# Nanobody design against a Selenomonas sigma-70 region 4 domain-containing protein

The target is an RNA polymerase sigma-70 region 4 domain-containing protein from Selenomonas.

Target sequence: MTAKEYLRHIRDAESDLRSAEADYQRARDDVMNLKAIEYDKDKVSNSHIGDLSDAIAALEKYAERVNAKWDELIAMREEAKERIGEIADGRYREVLMRRYIWGESWEYIAVGMGYSFRQVTRLHGGALRAIAEKMS

Starting nanobody, numbered sequentially along the chain: QVQLQESGGGLVQPGGSLRLSCTASESIDDIVFMGWYRQISGKERELVARINIGFDIPDYSDSVKGRFTITRDNTKNTVYLQMNSLKRGDTAVYYCNAYEYSGGEYESIWGQGTQVTVSS

Backbone model:
Amino acid sequence: MTAKEYLRHIRDAESDLRSAEADYQRARDDVMNLKAIEYDKDKVSNSHIGDLSDAIAALEKYAERVNAKWDELIAMREEAKERIGEIADGRYREVLMRRYIWGESWEYIAVGMGYSFRQVTRLHGGALRAIAEKMS
Amino acid sequence: QVQLQESGGGLVQPGGSLRLSCTASESIDDIVFMGWYRQISGKERELVARINIGFDIPDYSDSVKGRFTITRDNTKNTVYLQMNSLKRGDTAVYYCNAYEYSGGEYESIWGQGTQVTVSS
């Protein structure tokens, strides 16, 4: 696994979390819609009662997944921050923290560090090599 | 930085109940999780219960499921832990925890802890 792939996993974990949150919200909407039908006493059936029970069970499963994805993201961020902190060069630490932990755009990083885009790109390449040595 | 004010705790007999509360000093909008960890003597701190503030999703350790309930009061920046059917093994110092997003970082903020003792 390359250093760039390792650091990209944090972004993948955040994306997975956002997907899990969206799934939870859709499941919650399903439960709310079925509950609205339940309060119309003339339309409630035995199959409707079973459907609501199934929807609630699914909602609980999605809720657990949201929290599990948070735990995964937290663990990955903490591990990455620890490895970045072991890098001797402060500029390498800063570019990696800004990009992969704080999620800043390359443009924002360049302005914040006082570098041109080309300088940031070169610094990033050096930073990736430095963190690769900490992964071994 | 948010500060946490804990209350509740004390001495109770097995089978008894206690209610803990934890109030944040400012808005909980940037808090991801708020809840309790506990430290049983001789062990590391462990999750008891937390609530995902953004989605209002509770999460419980297996050892307390069905006995403890975490809730929140949206208007008071406060979470509550209702602890029912307490067992001697629940004896611990309980710490309120808030996992907060601030300045591009996630941080845990801890309360000072409250003793819960289950003894006959």
């Amino acid at each position: 696994m390359t250093a760039k792939e390792y650091l990209r996993h944090i972004r993948d974990a955040e994306s997975d979390l956002r997907s899990a949150e969206a799934d939870y919200q859709r499941a919650r909407d399903d439960v709310m819609n079925l509950k609205a039908i339940e309060y119309d006493k003339d339309k409630v059936s035995n199959s409707h009662i079973g459907d609501l029970s199934d929807a609630i069970a699914a909602l609980e499963k999605y809720a657990e997944r949201v929290n599990a994805k948070w735990d995964e993201l937290i663990a990955m961020r903490e591990e990455a921050k620890e490895r970045i902190g072991e890098i001797a060069d402060g500029r390498y630490r800063e570019v990696l923290m800004r990009r992969y932990i704080w999620g800043e755009s390359w443009e924002y990083i360049a302005v914040g560090m006082g570098y041109s885009f080309r300088q940031v790109t070169r610094l990033h390449g050096g930073a990736l090599r430095a963190i690769a040595e900490k992964m071994s | 930085q948010v500060q946490l004010q804990e209350s509740g705790g004390g001495l109770v007999q097995p089978g008894g109940s206690l209610r803990l509360s934890c109030t944040a000093s400012e808005s909980i909008d940037d808090i991801v999780f708020m809840g309790w960890y506990r430290q049983i003597s001789g062990k590391e701190r462990e999750l008891v219960a937390r609530i995902n503030i953004g989605f209002d999703i509770p999460d419980y350790s297996d050892s307390v499921k069905g006995r403890f309930t975490i809730t929140r009061d949206n208007t008071k920046n406060t979470v509550y832990l209702q602890m029912n059917s307490l067992k001697r093994g629940d004896t611990a110092v309980y710490y309120c925890n808030a996992y907060e997003y601030s300045g591009g970082e996630y941080e845990s903020i801890w309360g000072q802890g409250t003793q819960v003792t289950v003894s006959s």

All structures and binding outcomes here are computed predictions, not assay results.

1. The V32M variant is predicted to bind the target less tightly than the starting design. Binder Val32, in CDR1, rests against target Trp70, and the longer methionine does the same. Nearby, binder Phe33 and Asn52 lose hold of target Asn67, and new contacts from binder Asp59 and the Gly104 backbone apparently do not compensate. The starting design remains the current lead.

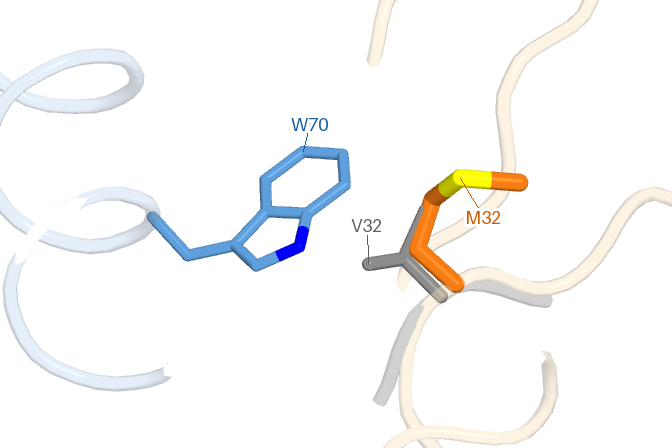
V32M beside target Trp70, with the old side chain in gray, the new one in orange and the target's residues in blue. Only one of the repeated predictions is pictured each time, with dashes for its possible hydrogen bonds; only those that persist from model to model count as bonds in the text.

2. For F33A with R50Y, the prediction is much weaker binding than the current lead. Binder Phe33 lies against target Asn67 and Trp70, and binder Arg50, in CDR2, forms a salt bridge with target Asp71. The variant cannot be placed reliably on the target. Losing both a packing surface and a charge pair is a plausible cause, though their effects cannot be separated.

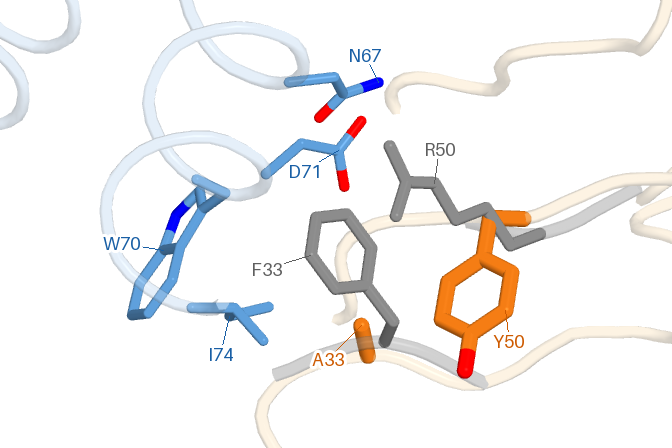
R50Y and F33A laid onto the current lead's pose, near target Asn67, Trp70 and Asp71.

3. With F33A, R50V, N52D and I57H, the predicted affinity for the target falls sharply. Besides the side chains at 33 and 50, this trial replaces binder Asn52, which hydrogen bonds to target Asn67, and binder Ile57, which covers a hydrophobic patch of target Tyr24, Ala63 and Val66. No dependable complex emerges, and no single swap can take the blame.

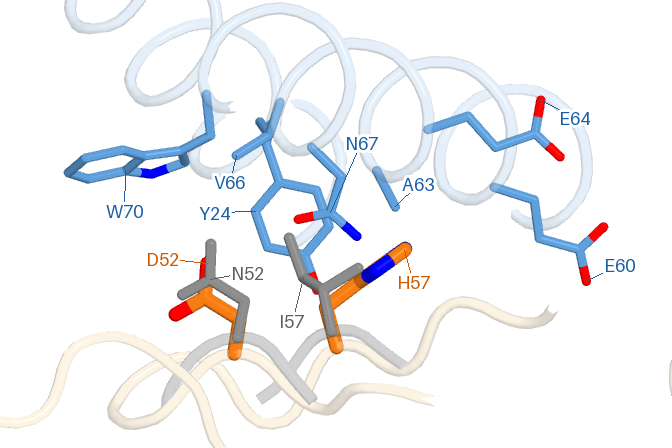
I57H and N52D laid onto the current lead's pose, near target Tyr24, Ala63, Val66 and Asn67.

4. Given R50D and I57V, modelled binding drops steeply. Again the binder's placement is uncertain. In the original arrangement, aspartate at 50 would face target Asp71, turning attraction into repulsion, while valine would reach less far into the hydrophobic patch. The charge reversal is the more drastic change, but it is not tested alone.

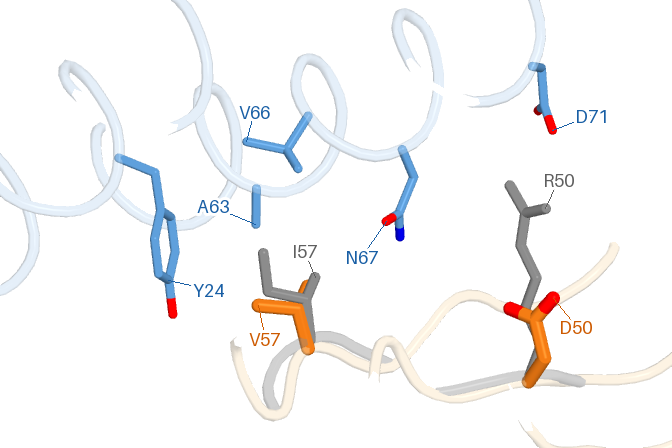
I57V and R50D laid onto the current lead's pose, near target Tyr24, Val66 and Asp71.

5. Of the current lead and the E105D variant, the better predicted binder is the variant. Binder Glu105, in CDR3, pairs with target Lys81 and hydrogen bonds to target Trp102. Aspartate gives up that hydrogen bond but forms salt bridges with both Arg77 and Lys81, suggesting that the shorter acid fits this basic patch better. At target Asn67, binder Arg50 and Asp59 take over from Phe33 and Asn52. E105D is carried forward.

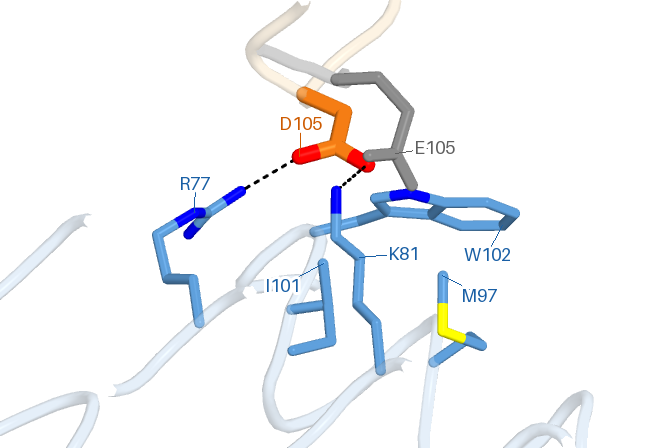
E105D with target Arg77, Lys81 and Trp102.

6. After D105Y, binding is tentatively predicted to be reduced. Tyrosine leans on target Trp102 but has no charge to offer Arg77 and Lys81, and the contacts around target Asn67 revert to their starting pattern. Aromatic packing seems a poor exchange for the salt bridges, and the binder keeps Asp105.

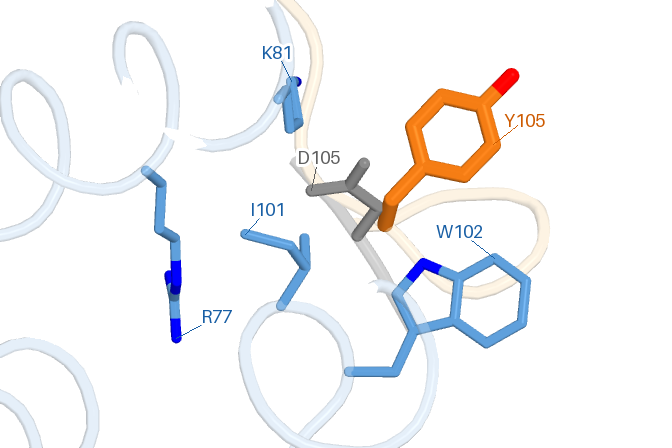
D105Y with target Arg77, Lys81 and Trp102.

7. The V32L variant is expected to form a looser complex than the current lead. Leucine meets target Trp70 as valine does, and nothing else shifts, so the contacts do not explain the loss. Together with the methionine result, it suggests that a larger hydrophobic side chain is unhelpful at 32.

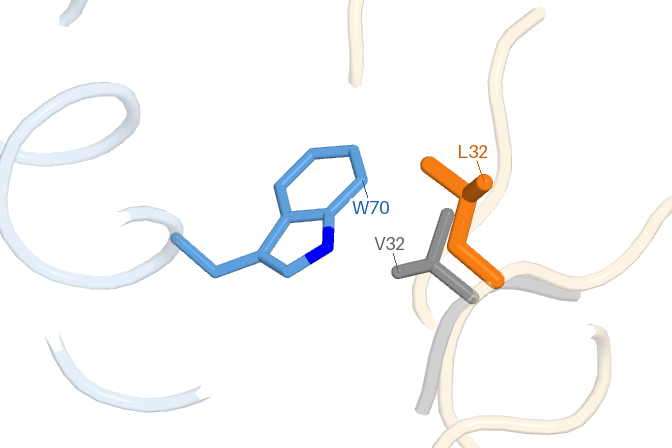
V32L beside target Trp70.

8. For F55I with Y106E, the prediction is binding about equal to the current lead. In CDR2, binder Phe55 touches target Glu21 and Tyr24, whereas isoleucine sits on Tyr24, Ala63 and Val66, partly taking over from binder Ile57. In CDR3, glutamate at 106 loses the tyrosine's contact with target Trp70 and pairs with Arg77 and Lys81, but also approaches the like charge of target Glu78. Gains and losses may cancel, and neither swap is kept.

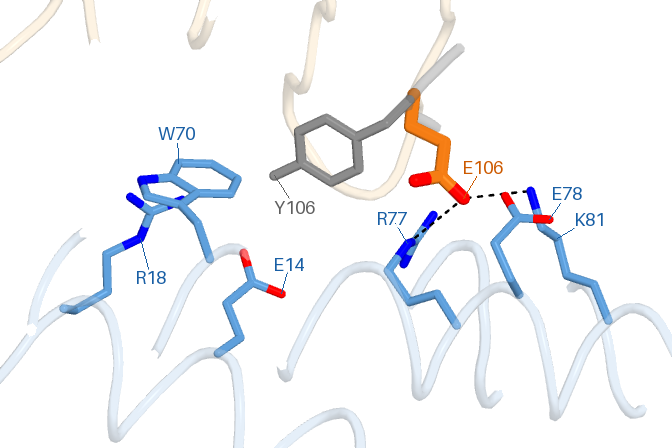
Y106E with target Trp70, Arg77, Glu78 and Lys81.

9. With F33L and F55L, the computed affinity rises. Binder Leu33 keeps the contact with target Trp70, which binder Tyr99 now also reaches. Binder Leu55 retains target Glu21 and Tyr24, adds Gln25, and makes a backbone hydrogen bond to Arg28. Leucines may settle against these helices more easily than rigid rings, although neither swap is tested separately. Both enter the current lead.

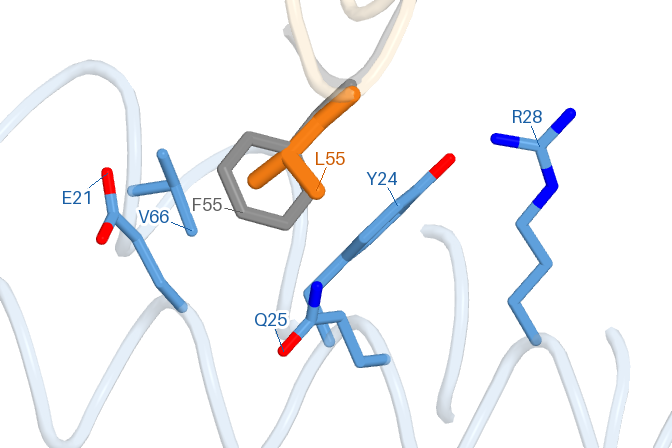
F55L with target Glu21, Tyr24, Gln25 and Arg28.

10. Given D29S, predicted binding stays roughly level. Neither aspartate nor serine at this CDR1 position makes lasting contact with the target, which probably explains why removing the charge matters so little. The swap is not kept.

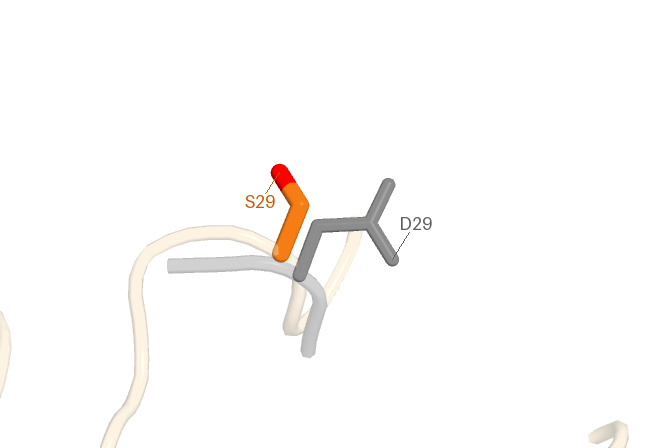
D29S, with no target residue close enough to draw.

11. Between the current lead and a variant carrying V32D, P58L, E100L and G104T, the prediction favors the variant. Binder Gly104 only grazes the target, while threonine supplies a side chain that rests on target Trp102. Binder Asp32 still meets target Trp70, Leu58 preserves a backbone hydrogen bond to target Asn67, and position 100 stays out of steady contact. Hydrogen bonds from binder Asp105 to Trp102 and from the Tyr106 backbone to target Lys81 disappear. The threonine packing is the most visible gain, but credit belongs to the group, and all four swaps are carried forward.

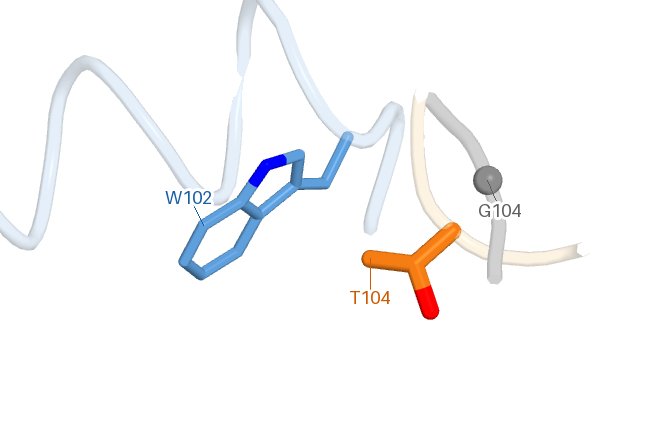
G104T beside target Trp102.

12. After D32P, R50Q, D105F and Y106F, predicted binding is greatly reduced, with no trustworthy placement of the binder. The swaps remove the charges that pair with target Asp71, Arg77 and Lys81, along with the binder Tyr106 hydroxyl that probably makes its hydrogen bond to target Arg18. Proline may also constrain CDR1 beside target Trp70. Any of these could contribute.

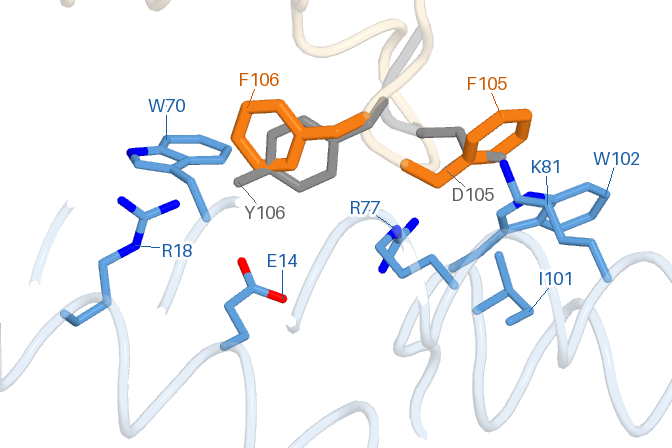
Y106F and D105F laid onto the current lead's pose, near target Arg18, Trp70, Arg77 and Lys81.

13. The variant with E107R and S108N is modelled as binding less tightly than the current lead. Neither original CDR3 residue holds the target steadily, and afterwards binder Asn108 merely brushes target Glu78. The damage appears indirect: binder Thr104 and Asp105 come off target Trp102, and Asp105 loses its salt bridge to target Arg77, although binder Tyr99 gains a hydrogen bond there.

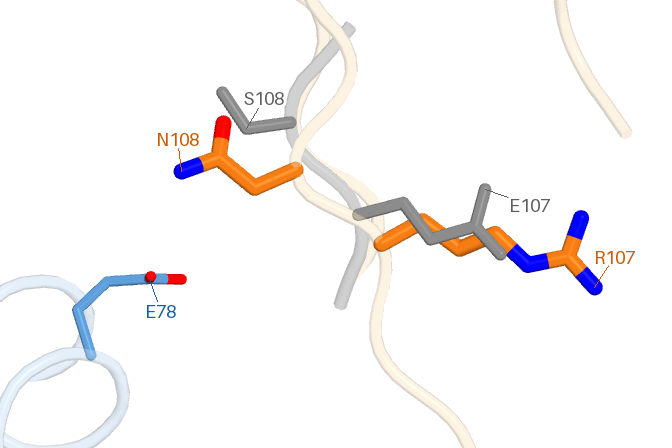
S108N and E107R with target Glu78.

14. For E107R alone, predicted binding is essentially unchanged from the current lead. Arginine, like glutamate, finds no stable partner on the target. The previous loss therefore probably comes from S108N, alone or in combination with E107R. The binder keeps Glu107.

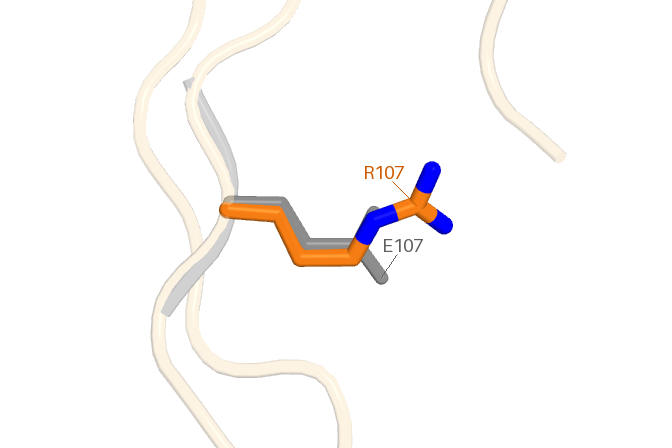
E107R, with no target residue close enough to draw.

15. With N52D, the expected affinity falls a long way. Binder Asn52 only skims target Val66 and Trp70, yet the variant docks differently, with Asp52 paired to target Arg99. Since the two side chains are nearly the same size, the likely problem is a negative charge beside a nonpolar surface. The new salt bridge belongs to a different pose and does not add to the existing interface.

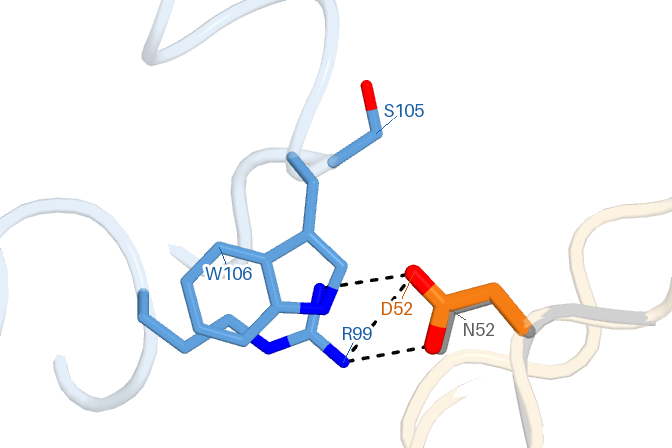
N52D with target Arg99, Ser105 and Trp106, the current lead laid onto the variant's pose.

16. Given I57D and D59Q, computed binding drops. Binder Asp57 hydrogen bonds to target Asn67 but abandons the Tyr24, Ala63 and Val66 patch. Binder Leu55 shifts from target Glu21 and Gln25 toward Val66, and the Leu58 backbone bond is lost. Glutamine at 59 still touches Asn67 and removes a like charge near target Asp71, but any relief seems outweighed by the lost hydrophobic packing.

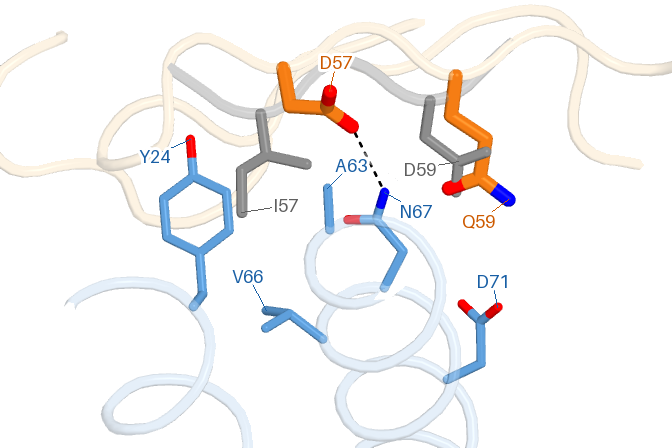
I57D and D59Q with target Tyr24, Ala63, Val66, Asn67 and Asp71.

17. Of the current lead and a variant with I57M, D59L, Y99M and T104F, the better predicted binder is the current lead, by a wide margin. Binder positions 57, 59 and 104 keep their packing partners, while Met99 holds target Ile74 but not Trp70. The binder also loses the Leu58 backbone bond to target Asn67 and the Asp105 contact with target Trp102, though its Arg50 and Tyr106 gain contacts. These modest changes do not fully explain so large a loss.

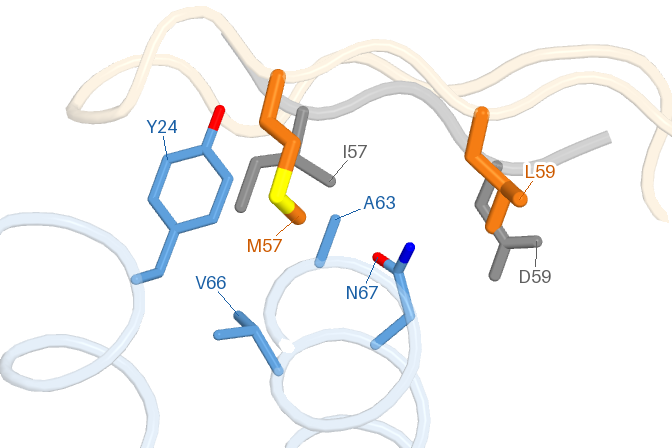
I57M and D59L with target Tyr24, Ala63, Val66 and Asn67.

18. After R50T and Y99W, binding is tentatively predicted to be far weaker. Threonine cannot replace the salt bridge to target Asp71 and finds no steady partner. The binder adopts another pose, in which position 99 leaves target Trp70 and Ile74 for Arg129 and the backbone of Gly125. The missing charge, the bulkier ring or both may be responsible.

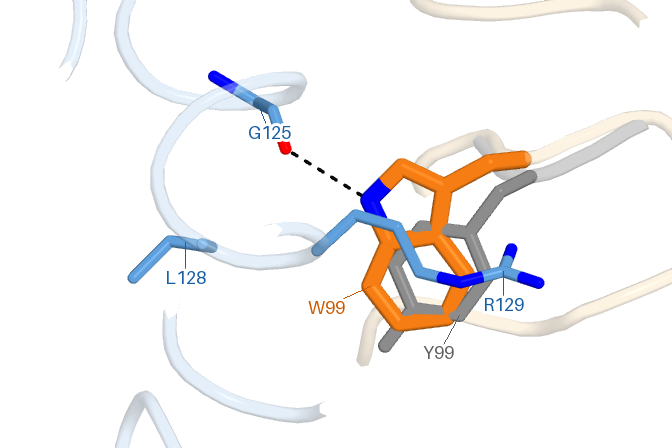
Y99W with target Gly125, Leu128 and Arg129, the current lead laid onto the variant's pose.

The best design overall comes from trial 11 and is predicted to bind far better than the start, with a confidently modelled interface. It carries V32D, F33L, F55L, P58L, E100L, G104T and E105D.

Final sequence: QVQLQESGGGLVQPGGSLRLSCTASESIDDIDLMGWYRQISGKERELVARINIGLDILDYSDSVKGRFTITRDNTKNTVYLQMNSLKRGDTAVYYCNAYLYSGTDYESIWGQGTQVTVSS

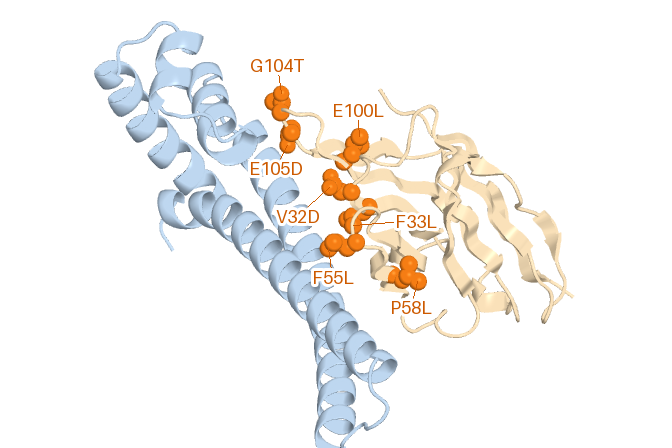
The final complex, with the target in pale blue, the binder in pale orange and side chains that differ from the start as orange spheres.

The predictions favor a binder that covers the target's exposed nonpolar helix surface and matches the charges beside it. Target Trp70 is central, surrounded by binder Asp32, Leu33, Tyr99 and Tyr106, with Tyr106 also hydrogen bonding to target Arg18. Aliphatic side chains at binder 55 and 57 suit the surface around target Tyr24, Ala63 and Val66, while the backbone at 58 holds target Asn67 and binder Thr104 rests on target Trp102. Aspartate at 105, facing target Arg77 and Lys81, has the clearest support, outperforming both glutamate and tyrosine in single swaps. Binder Arg50 opposite target Asp71 also looks important: every variant lacking it fares far worse, though each carries other swaps.

The predictions disfavor methionine or leucine at binder 32 and an acid at 52. Combined swaps also argue, less directly, against an acid at 57 and against replacing Tyr99 or Ser108. Binder Asp59 sits near a like charge, yet neither variant that replaces it improves predicted binding, and the single swaps at 29 and 107 make little difference.